Changes to an antibody Fv against a bacterial DNA methyltransferase

The target was a bacterial methylated-DNA--protein-cysteine methyltransferase, or one domain of it.

Target sequence: MYYMTKNTPAGELLLTSDGKNVTGIHWQSFKRCPVVSPDWIEDETVFQEPLKQLDEYFQGKRRTFTFPYTFHGTDFQKRVWHALEHIPYGETSSYQKIASSIGKPHAVRAVGTAIGSNPISIAVPCHRVLRTDGGLGGYAGGLASKRLLLRTEEV

Starting Fv, numbered sequentially along each chain: VH: EVQLVESGGGLVQPGGSLRLSCAASGFSLSYSIIHWVRQAPGKGLEWVARIDPTIETTRYADSVKGRFTISADTSKNTAYLQMNSLRAEDTAVYYCARGGDVLTPSRRLIGYWGQGTLVTVSS VL: DIQMTQSPSSLSASVGDRVTITCRASQDLLYNGRNYLAWYQQKPGKAPKLLIYWASNLASGVPSRFSGSGSGTDFTLTISSLQPEDFATYYCQQILTLELTFGQGTKVEIK

This is the structural model for those sequences.
């Protein structure tokens, strides 16, 4: 496992990779952020393309991410995370819409938990999910970070 | 039932100021996008301003930047348009409108409109 | 700002006629497979009403005689068989940017 840390306008990130695919982009402020193992190798060169794209995103110059990433999780989590990928830049969705889109309209609470466990922050746009009333709900990086990401996308 | 009621329109001299109010009922302004859109007599629609209280942003048409300020008081469930340095070309019916919510296809759509309030700028 | 140009500015038609109104944007409105274009109807003395979103989708409660088409920069609103209640002014609007802009309007009058 390769890793690095990165400061952004929205907070500090931990990036992880298996050498081929990004496996994580985690807010270091999040209580469930992975703890770096002694077996992991700090290597910024593995993340050259993801870093470039994150910089472009915060500069307002990038709307979609194209670096390779892969999900590790349960089948239910992956269905939720794949549903998040379809939320366009500058648009929002709701917890209820995501639950309905995966055929589980009565599982909104479980969907919300899976959204909060999104392993690839920013590139998989869980920050674009709001409550039905328009409120922010929750966010792994905190609501200030969620608000900043949404503001970044108002170009 | 959703309602938007504009008030505060009237006659004002060029260079004067006026504050429009938009009282909302049937939904909360705490998380609702509000627009102001105006229509000069016999003319088309012109978007004026937008407030998004969820992410705390505002946007203005170039024709009003620096002169108009959109705001909201969530405790009163009321949005405002403060209009300063008024000009004759600001004469219009001013509509308050609710932007899209999470139940509409996009938050960028303008969904529900109030009835409007007339502002006349004349010496 | 994205400029929106409608044509014609007005037209006269009879009940039962097919009516076509065009709208051109100064920039491409297609993004992520969607055209960020809406159509509104406004009757005299009334607030506007949404007819069409995403260029071609009918809003709730809008009769099927209304349709929208086009992509990118060129869009069309069609009324297949004009009814008495359809004599109104029609506006297109781009929603791609947050500085929303409307077309100038097309007034549809009884002949």
């Amino acid at each position: 496992m390769y890793y690095m840390t990165k400061n952004t306008p929205a907070g500090e990130l931990l990036l992880t990779s298996d050498g081929k695919n990004v496996t994580g982009i985690h807010w270091q402020s999040f209580k469930r952020c992975p703890v770096v193992s002694p077996d992991w190798i700090e290597d910024e060169t593995v993340f050259q393309e993801p870093l470039k794209q994150l910089d472009e995103y915060f500069q307002g110059k990038r709307r979609t991410f194209t670096f390779p990433y892969t999900f590790h999780g349960t089948d239910f989590q992956k269905r939720v995370w794949h549903a998040l990928e379809h939320i366009p830049y500058g648009e929002t969705s709701s917890y209820q819409k995501i639950a309905s889109s995966i055929g589980k309209p009565h599982a909104v609470r479980a969907v919300g938990t899976a959204i909060g466990s999104n392993p690839i922050s920013i590139a998989v746009p869980c920050h674009r999910v709001l409550r039905t009333d328009g409120g922010l709900g929750g966010y792994a990086g905190g609501l200030a970070s969620k608000r900043l990401l949404l503001r970044t996308e108002e170009v | 039932e959703v309602q938007l009621v504009e008030s505060g329109g009237g006659l004002v001299q060029p260079g004067g100021s006026l504050r429009l109010s938009c009282a909302a009922s049937g939904f909360s302004l705490s998380y609702s996008i509000i627009h102001w859109v105006r229509q000069a007599p016999g003319k088309g629609l012109e978007w004026v301003a937008r407030i998004d209280p969820t992410i705390e942003t505002t946007r203005y048409a170039d024709s009003v930047k620096g002169r108009f300020t959109i705001s909201a008081d969530t405790s009163k469930n009321t949005a405002y348009l403060q209009m300063n340095s008024l000009r004759a070309e600001d004469t219009a019916v001013y509509y308050c409108a609710r932007g899209g919510d999470v139940l509409t296809p996009s938050r960028r759509l303008i969904g529900y409109w109030g009835q409007g309030t007339l502002v006349t700028v004349s010496s | 700002d994205i400029q929106m140009t409608q044509s014609p500015s007005s037209l006269s038609a009879s009940v039962g006629d097919r009516v076509t109104i065009t709208c051109r944007a100064s920039q491409d409105l297609l993004y992520n497979g969607r055209n960020y274009l809406a159509w509104y109807q406004q009757k005299p003395g009334k607030a506007p009403k949404l007819l069409i979103y995403w260029a071609s989708n009918l809003a709730s409660g809008v009769p099927s005689r209304f349709s929208g088409s086009g992509s990118g920069t060129d869009f069309t609103l069609t009324i297949s068989s004009l009814q008495p209640e359809d004599f109104a002014t029609y506006y297109c609007q781009q929603i791609l940017t947050l500085e929303l802009t409307f077309g100038q309007g097309t007034k549809v009058e009884i002949k």

All structures and binding changes reported here were computational predictions, not experimental observations.

Bearing the change of heavy-chain Val102 to Pro, in CDR-H3, the first candidate was predicted to bind more strongly than the starting design. Valine had rested against the target's Ser94 and Thr132 and made a backbone hydrogen bond to its Lys97, whereas proline only grazed Thr132. Elsewhere, heavy-chain Thr104 lost its hydrogen bond to target Lys97, heavy-chain Arg59 its bond to the target's Glu154 backbone, and heavy-chain Ile55 its contact with target Arg147. These losses did not explain the gain, though proline's ring may have held the loop in a favorable shape. This candidate became the working design.

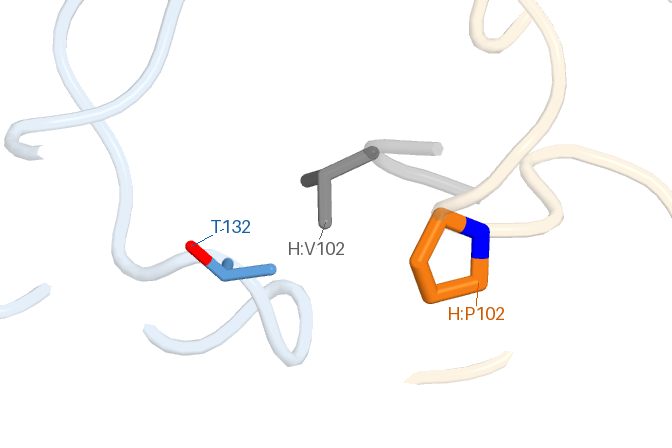
Heavy-chain Val102 to Pro near target Thr132, with the old binder laid onto the new pose, the old side chain gray, the new one orange and the target blue. Only one of the repeated predictions is pictured each time, with dashes for its possible hydrogen bonds; some don't hold up in repeat predictions, and the text doesn't count them.

Carrying light-chain Leu98 to Arg, in CDR-L3, the next candidate was about level with the working design in predicted binding. Arginine kept leucine's contact with the target's Glu154 and added a salt bridge to it, but heavy-chain Arg59 lost its own bridge to that glutamate. One ion pair seemed simply to have replaced another, and Leu98 stayed.

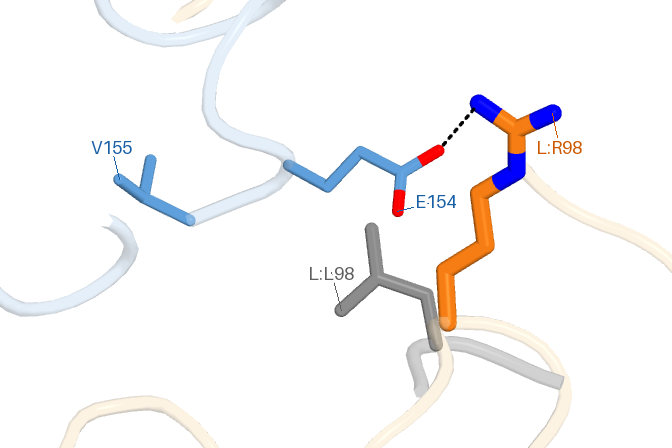
Light-chain Leu98 to Arg beside target Glu154 and Val155.

Heavy-chain Thr54 to Gly, in CDR-H2, was predicted to be detrimental to binding. Threonine had hydrogen-bonded to the backbone of target Gly134 and leaned against target Leu136. Glycine did neither, and heavy-chain Arg108 also lost its hydrogen bond to the target's Gly90 backbone. Target Arg147 gained a hydrogen bond with the glycine backbone and a contact with heavy-chain Ile55, but these apparently could not replace a side chain offering both a hydroxyl and a methyl group. Thr54 was kept.

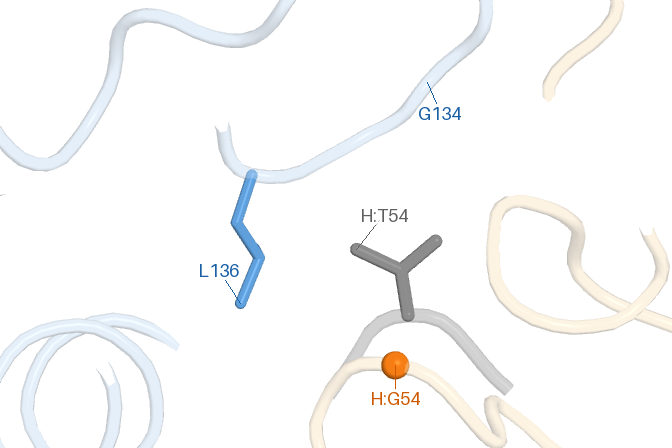
Heavy-chain Thr54 to Gly beside target Gly134 and Leu136.

Heavy-chain Arg107, in CDR-H3, was changed to Tyr, and the predicted outcome was a steep decline in binding. Arginine had lain against the target's Thr92 and Leu130. With tyrosine, the Fv could not be placed reliably on the target, so no new contacts could be read. A rigid ring may have fitted poorly where a long, flexible side chain had been. The change was dropped.

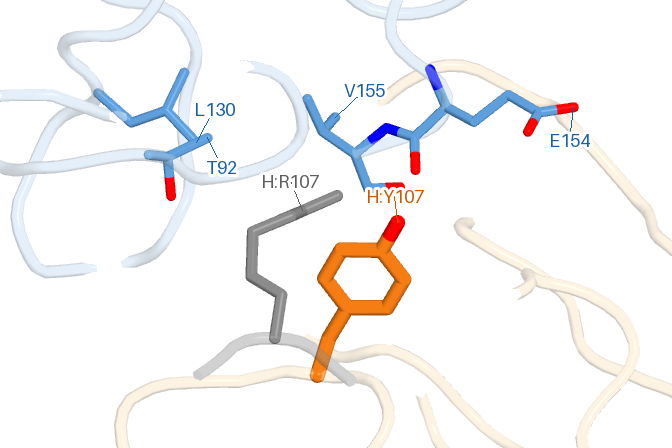
Heavy-chain Arg107 to Tyr, laid onto the earlier design's pose, with target Thr92, Leu130, Glu154 and Val155.

Our model estimated that light-chain Tyr31 to Arg, in CDR-L1, boosted binding. In the working design, tyrosine had hydrogen-bonded to the backbone of target Tyr89. Arginine instead lay against target Arg63, despite their shared positive charge, and the neighboring light-chain Asn32 took over the bond to Tyr89. Since like charges repel, the benefit more plausibly came from that handover than from the new charge. This candidate became the working design.

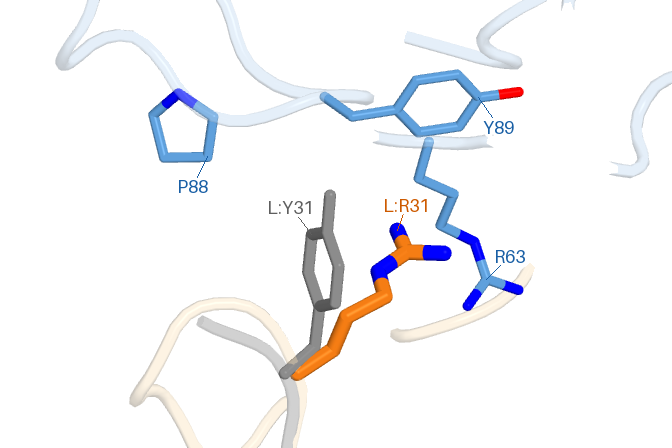
Light-chain Tyr31 to Arg with target Arg63, Pro88 and Tyr89.

Light-chain Ala59 to Gln, in CDR-L2, was assessed next, and the predicted verdict was neutral. Neither residue made lasting contact with the target, so the added amide presumably had no partner there. The working design kept Ala59.

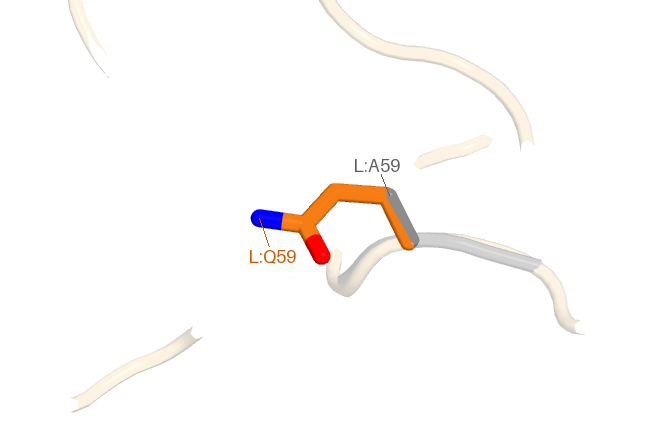
Light-chain Ala59 to Gln, with no target residue near enough to draw.

With light-chain Leu98 changed to Tyr, the Fv was expected to bind with essentially unchanged strength. Tyrosine gave up leucine's contact with target Glu154, while heavy-chain Ile55 picked up one with target Val155. Either the two offset each other or the leucine contact had been worth little. Leu98 remained.

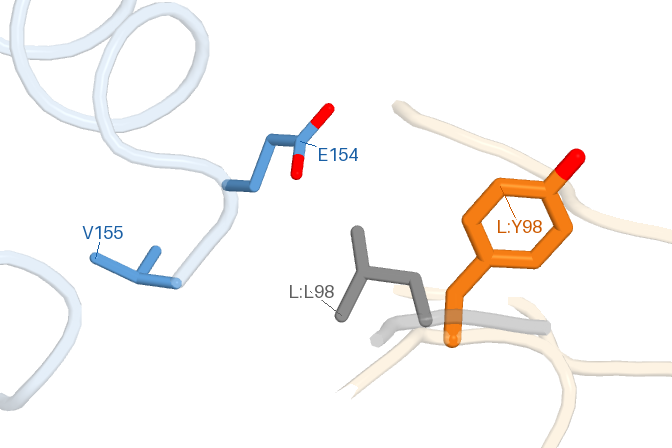
Light-chain Leu98 to Tyr near target Glu154 and Val155.

Carrying heavy-chain Arg107 to Tyr, this time alongside light-chain Arg31, the candidate was severely impaired in predicted binding. Arginine had still been resting on target Thr92 and Leu130, and tyrosine again left no trustworthy model of the complex. The altered light chain had not made the ring any more acceptable, and the change was set aside.

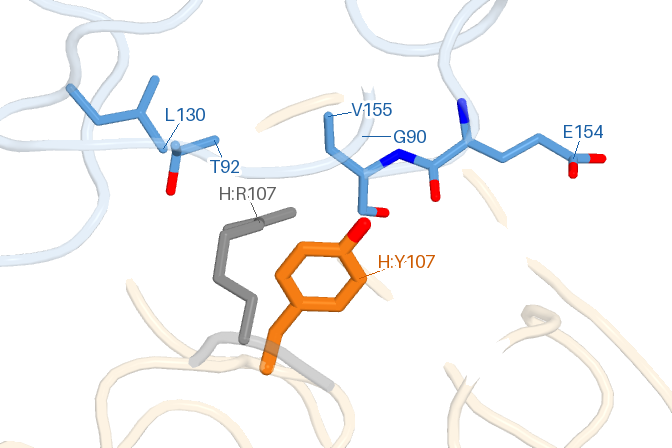
Heavy-chain Arg107 to Tyr, overlaid on the earlier design's pose, with target Gly90, Thr92, Leu130, Glu154 and Val155.

Heavy-chain Arg107 to Asn was computed to be highly detrimental to binding. The position of the Fv on the target again became uncertain. Asparagine is small and polar, so bulk alone could not account for the losses here. Like tyrosine, it lacks both arginine's charge and the flexible run of methylene groups suited to lying along target Thr92 and Leu130. Arg107 was retained.

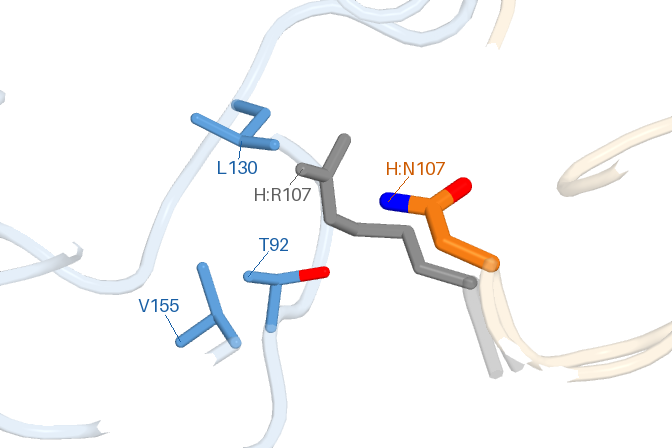
Heavy-chain Arg107 to Asn, laid onto the earlier design's pose, with target Thr92, Leu130 and Val155.

Light-chain Arg31 was then changed to Ser, with no appreciable change in predicted binding. Serine only brushed target Arg63, giving up most of the contact along with the charge repulsion. This suggested that the earlier gain owed more to removing tyrosine than to adding arginine. The working design kept Arg31.

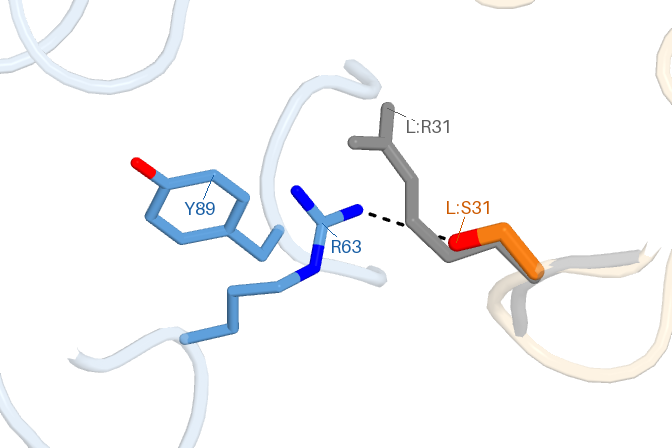
Light-chain Arg31 to Ser near target Arg63 and Tyr89.

Our model estimated that heavy-chain Arg107 to Pro sharply diminished binding. No dependable arrangement of the complex emerged. Proline lacks the length and charge of the arginine that had met target Thr92 and Leu130, and it also restricts the backbone. With three very different replacements all faring badly, something particular to arginine seemed to matter, though reach and charge could not be separated. Arg107 stayed.

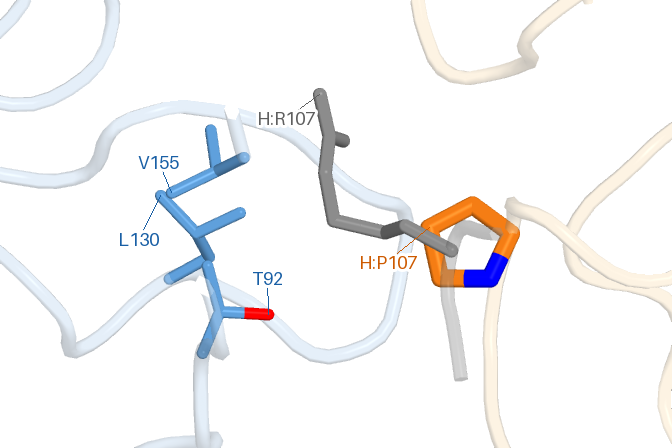
Heavy-chain Arg107 to Pro, laid onto the earlier design's pose, with target Thr92, Leu130 and Val155.

For light-chain Leu98 to Ile, the computed verdict was neutral. Isoleucine touched target Glu154 as leucine had. Charged, aromatic and aliphatic residues had now performed alike here, suggesting a tolerant position, and the change was not adopted.

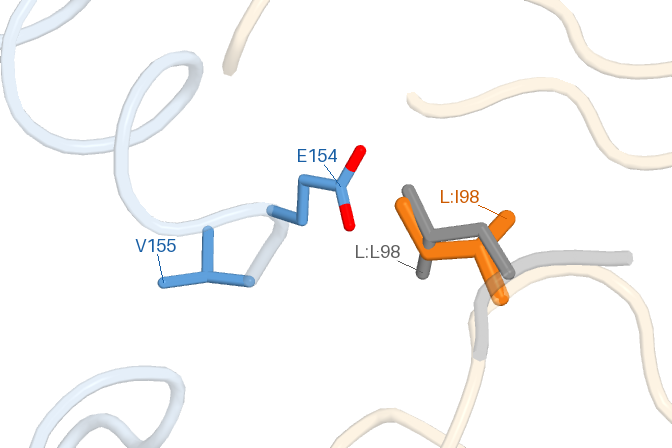
Light-chain Leu98 to Ile beside target Glu154 and Val155.

Bearing heavy-chain Tyr31 to Leu, in CDR-H1, the Fv was predicted to bind less strongly. Tyrosine had covered the target's Asp133, Gly134 and Gly135, while leucine did not reach Gly135. Glycines leave the backbone exposed, and a flat ring probably lay across that surface better than a shorter, branched side chain. The tyrosine was kept.

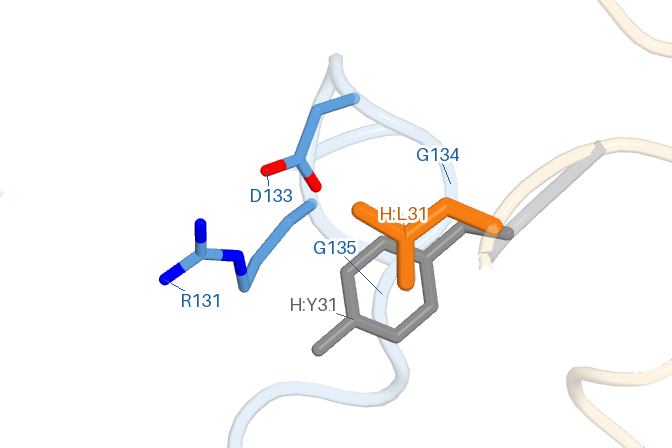
Heavy-chain Tyr31 to Leu with target Arg131, Asp133, Gly134 and Gly135.

Carrying light-chain Asn32 to Met, in CDR-L1, the candidate was greatly impaired in modelled binding relative to the working design. Asparagine had sat against target Pro88 and hydrogen-bonded to the target's Tyr89 backbone. Methionine, with no side-chain donor, merely touched target Thr64 and Tyr89. The heavy chain shifted too, as its Arg50 and Arg108 lost hydrogen bonds to the backbones of target Val155 and Glu154, respectively. That glutamate now formed a salt bridge with heavy-chain Arg50 and touched heavy-chain Ile55, but also lay near the like charge of heavy-chain Asp52. The asparagine's bond probably helped seat the whole Fv, and Asn32 was retained.

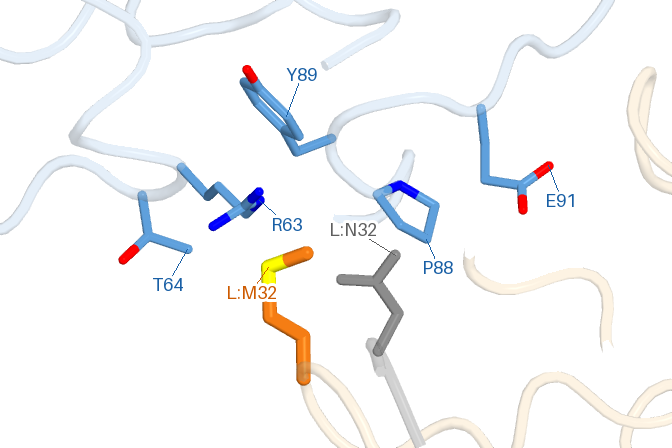
Light-chain Asn32 to Met with target Arg63, Thr64, Pro88, Tyr89 and Glu91.

Heavy-chain Ile55 to Val, in CDR-H2, was predicted to be roughly neutral for binding. Valine lost isoleucine's side-chain contact with target Arg151, but still met target Leu150 and kept the backbone hydrogen bond to Arg151. Those shared contacts appeared sufficient. Ile55 stayed.

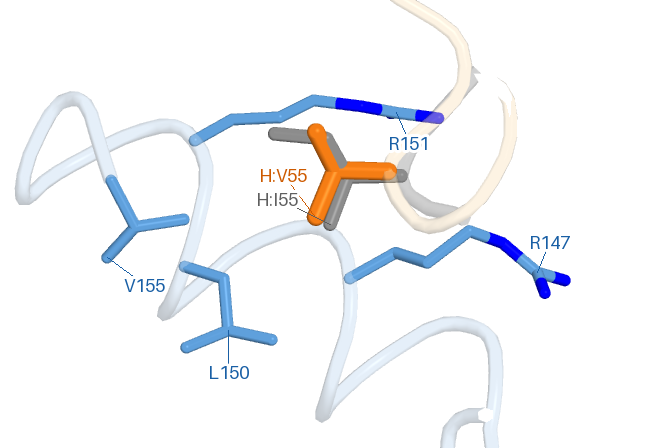
Heavy-chain Ile55 to Val with target Arg147, Leu150, Arg151 and Val155.

Heavy-chain Leu109, in CDR-H3, was changed to Ser, and the predicted outcome was a decline in binding. Neither residue touched the target consistently, yet heavy-chain Arg107 lost contact with target Leu130 and light-chain Asn32 lost its bond to the target's Tyr89 backbone. Leucine may have braced the binding loops from within the Fv, something a small polar residue could not do. The change was dropped.

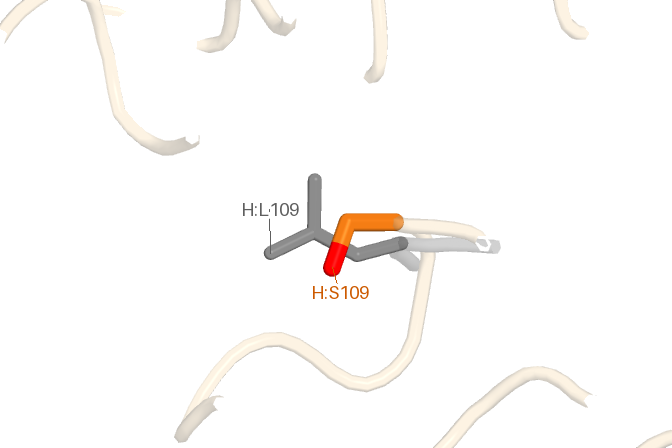
Heavy-chain Leu109 to Ser, with no target residue near enough to draw.

The best design overall carried two changes, heavy-chain Val102 to Pro and light-chain Tyr31 to Arg. It was predicted to bind far better than the starting Fv, and its interface was modelled with confidence.

Final Fv: VH: EVQLVESGGGLVQPGGSLRLSCAASGFSLSYSIIHWVRQAPGKGLEWVARIDPTIETTRYADSVKGRFTISADTSKNTAYLQMNSLRAEDTAVYYCARGGDPLTPSRRLIGYWGQGTLVTVSS VL: DIQMTQSPSSLSASVGDRVTITCRASQDLLRNGRNYLAWYQQKPGKAPKLLIYWASNLASGVPSRFSGSGSGTDFTLTISSLQPEDFATYYCQQILTLELTFGQGTKVEIK

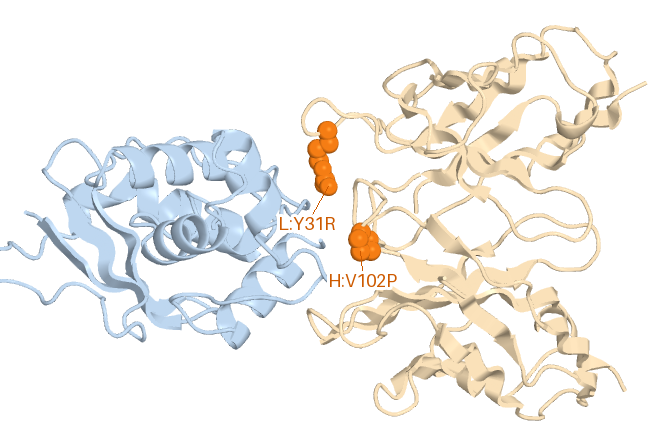
The whole final complex, with the target pale blue, the binder pale orange and the side chains that differ from the start as orange spheres.

Against this target, the predictions favored arginine at heavy-chain 107 along target Thr92 and Leu130, and asparagine at light-chain 32 to hydrogen-bond with the target's Tyr89 backbone. They also favored an aromatic ring at heavy-chain 31 over target Asp133 to Gly135, and threonine at heavy-chain 54 against target Gly134 and Leu136. In CDR-H3, proline at heavy-chain 102 and leucine at heavy-chain 109 were preferred despite little direct contact, probably for shaping the loop. Arginine or serine served at light-chain 31, and isoleucine or valine at heavy-chain 55, while light-chain 59 and 98 tolerated every replacement tried.

The final model also surrounded target Glu91 with heavy-chain Ser106 and Arg108 and light-chain Arg34 and Tyr36, and paired heavy-chain Glu56 with target Arg147 and Arg151, though none of these binder positions was varied. The predictions argued most strongly against replacing heavy-chain Arg107 or trading the amide of light-chain Asn32 for a hydrophobic side chain, and plainly against shrinking heavy-chain Tyr31, Thr54 or Leu109.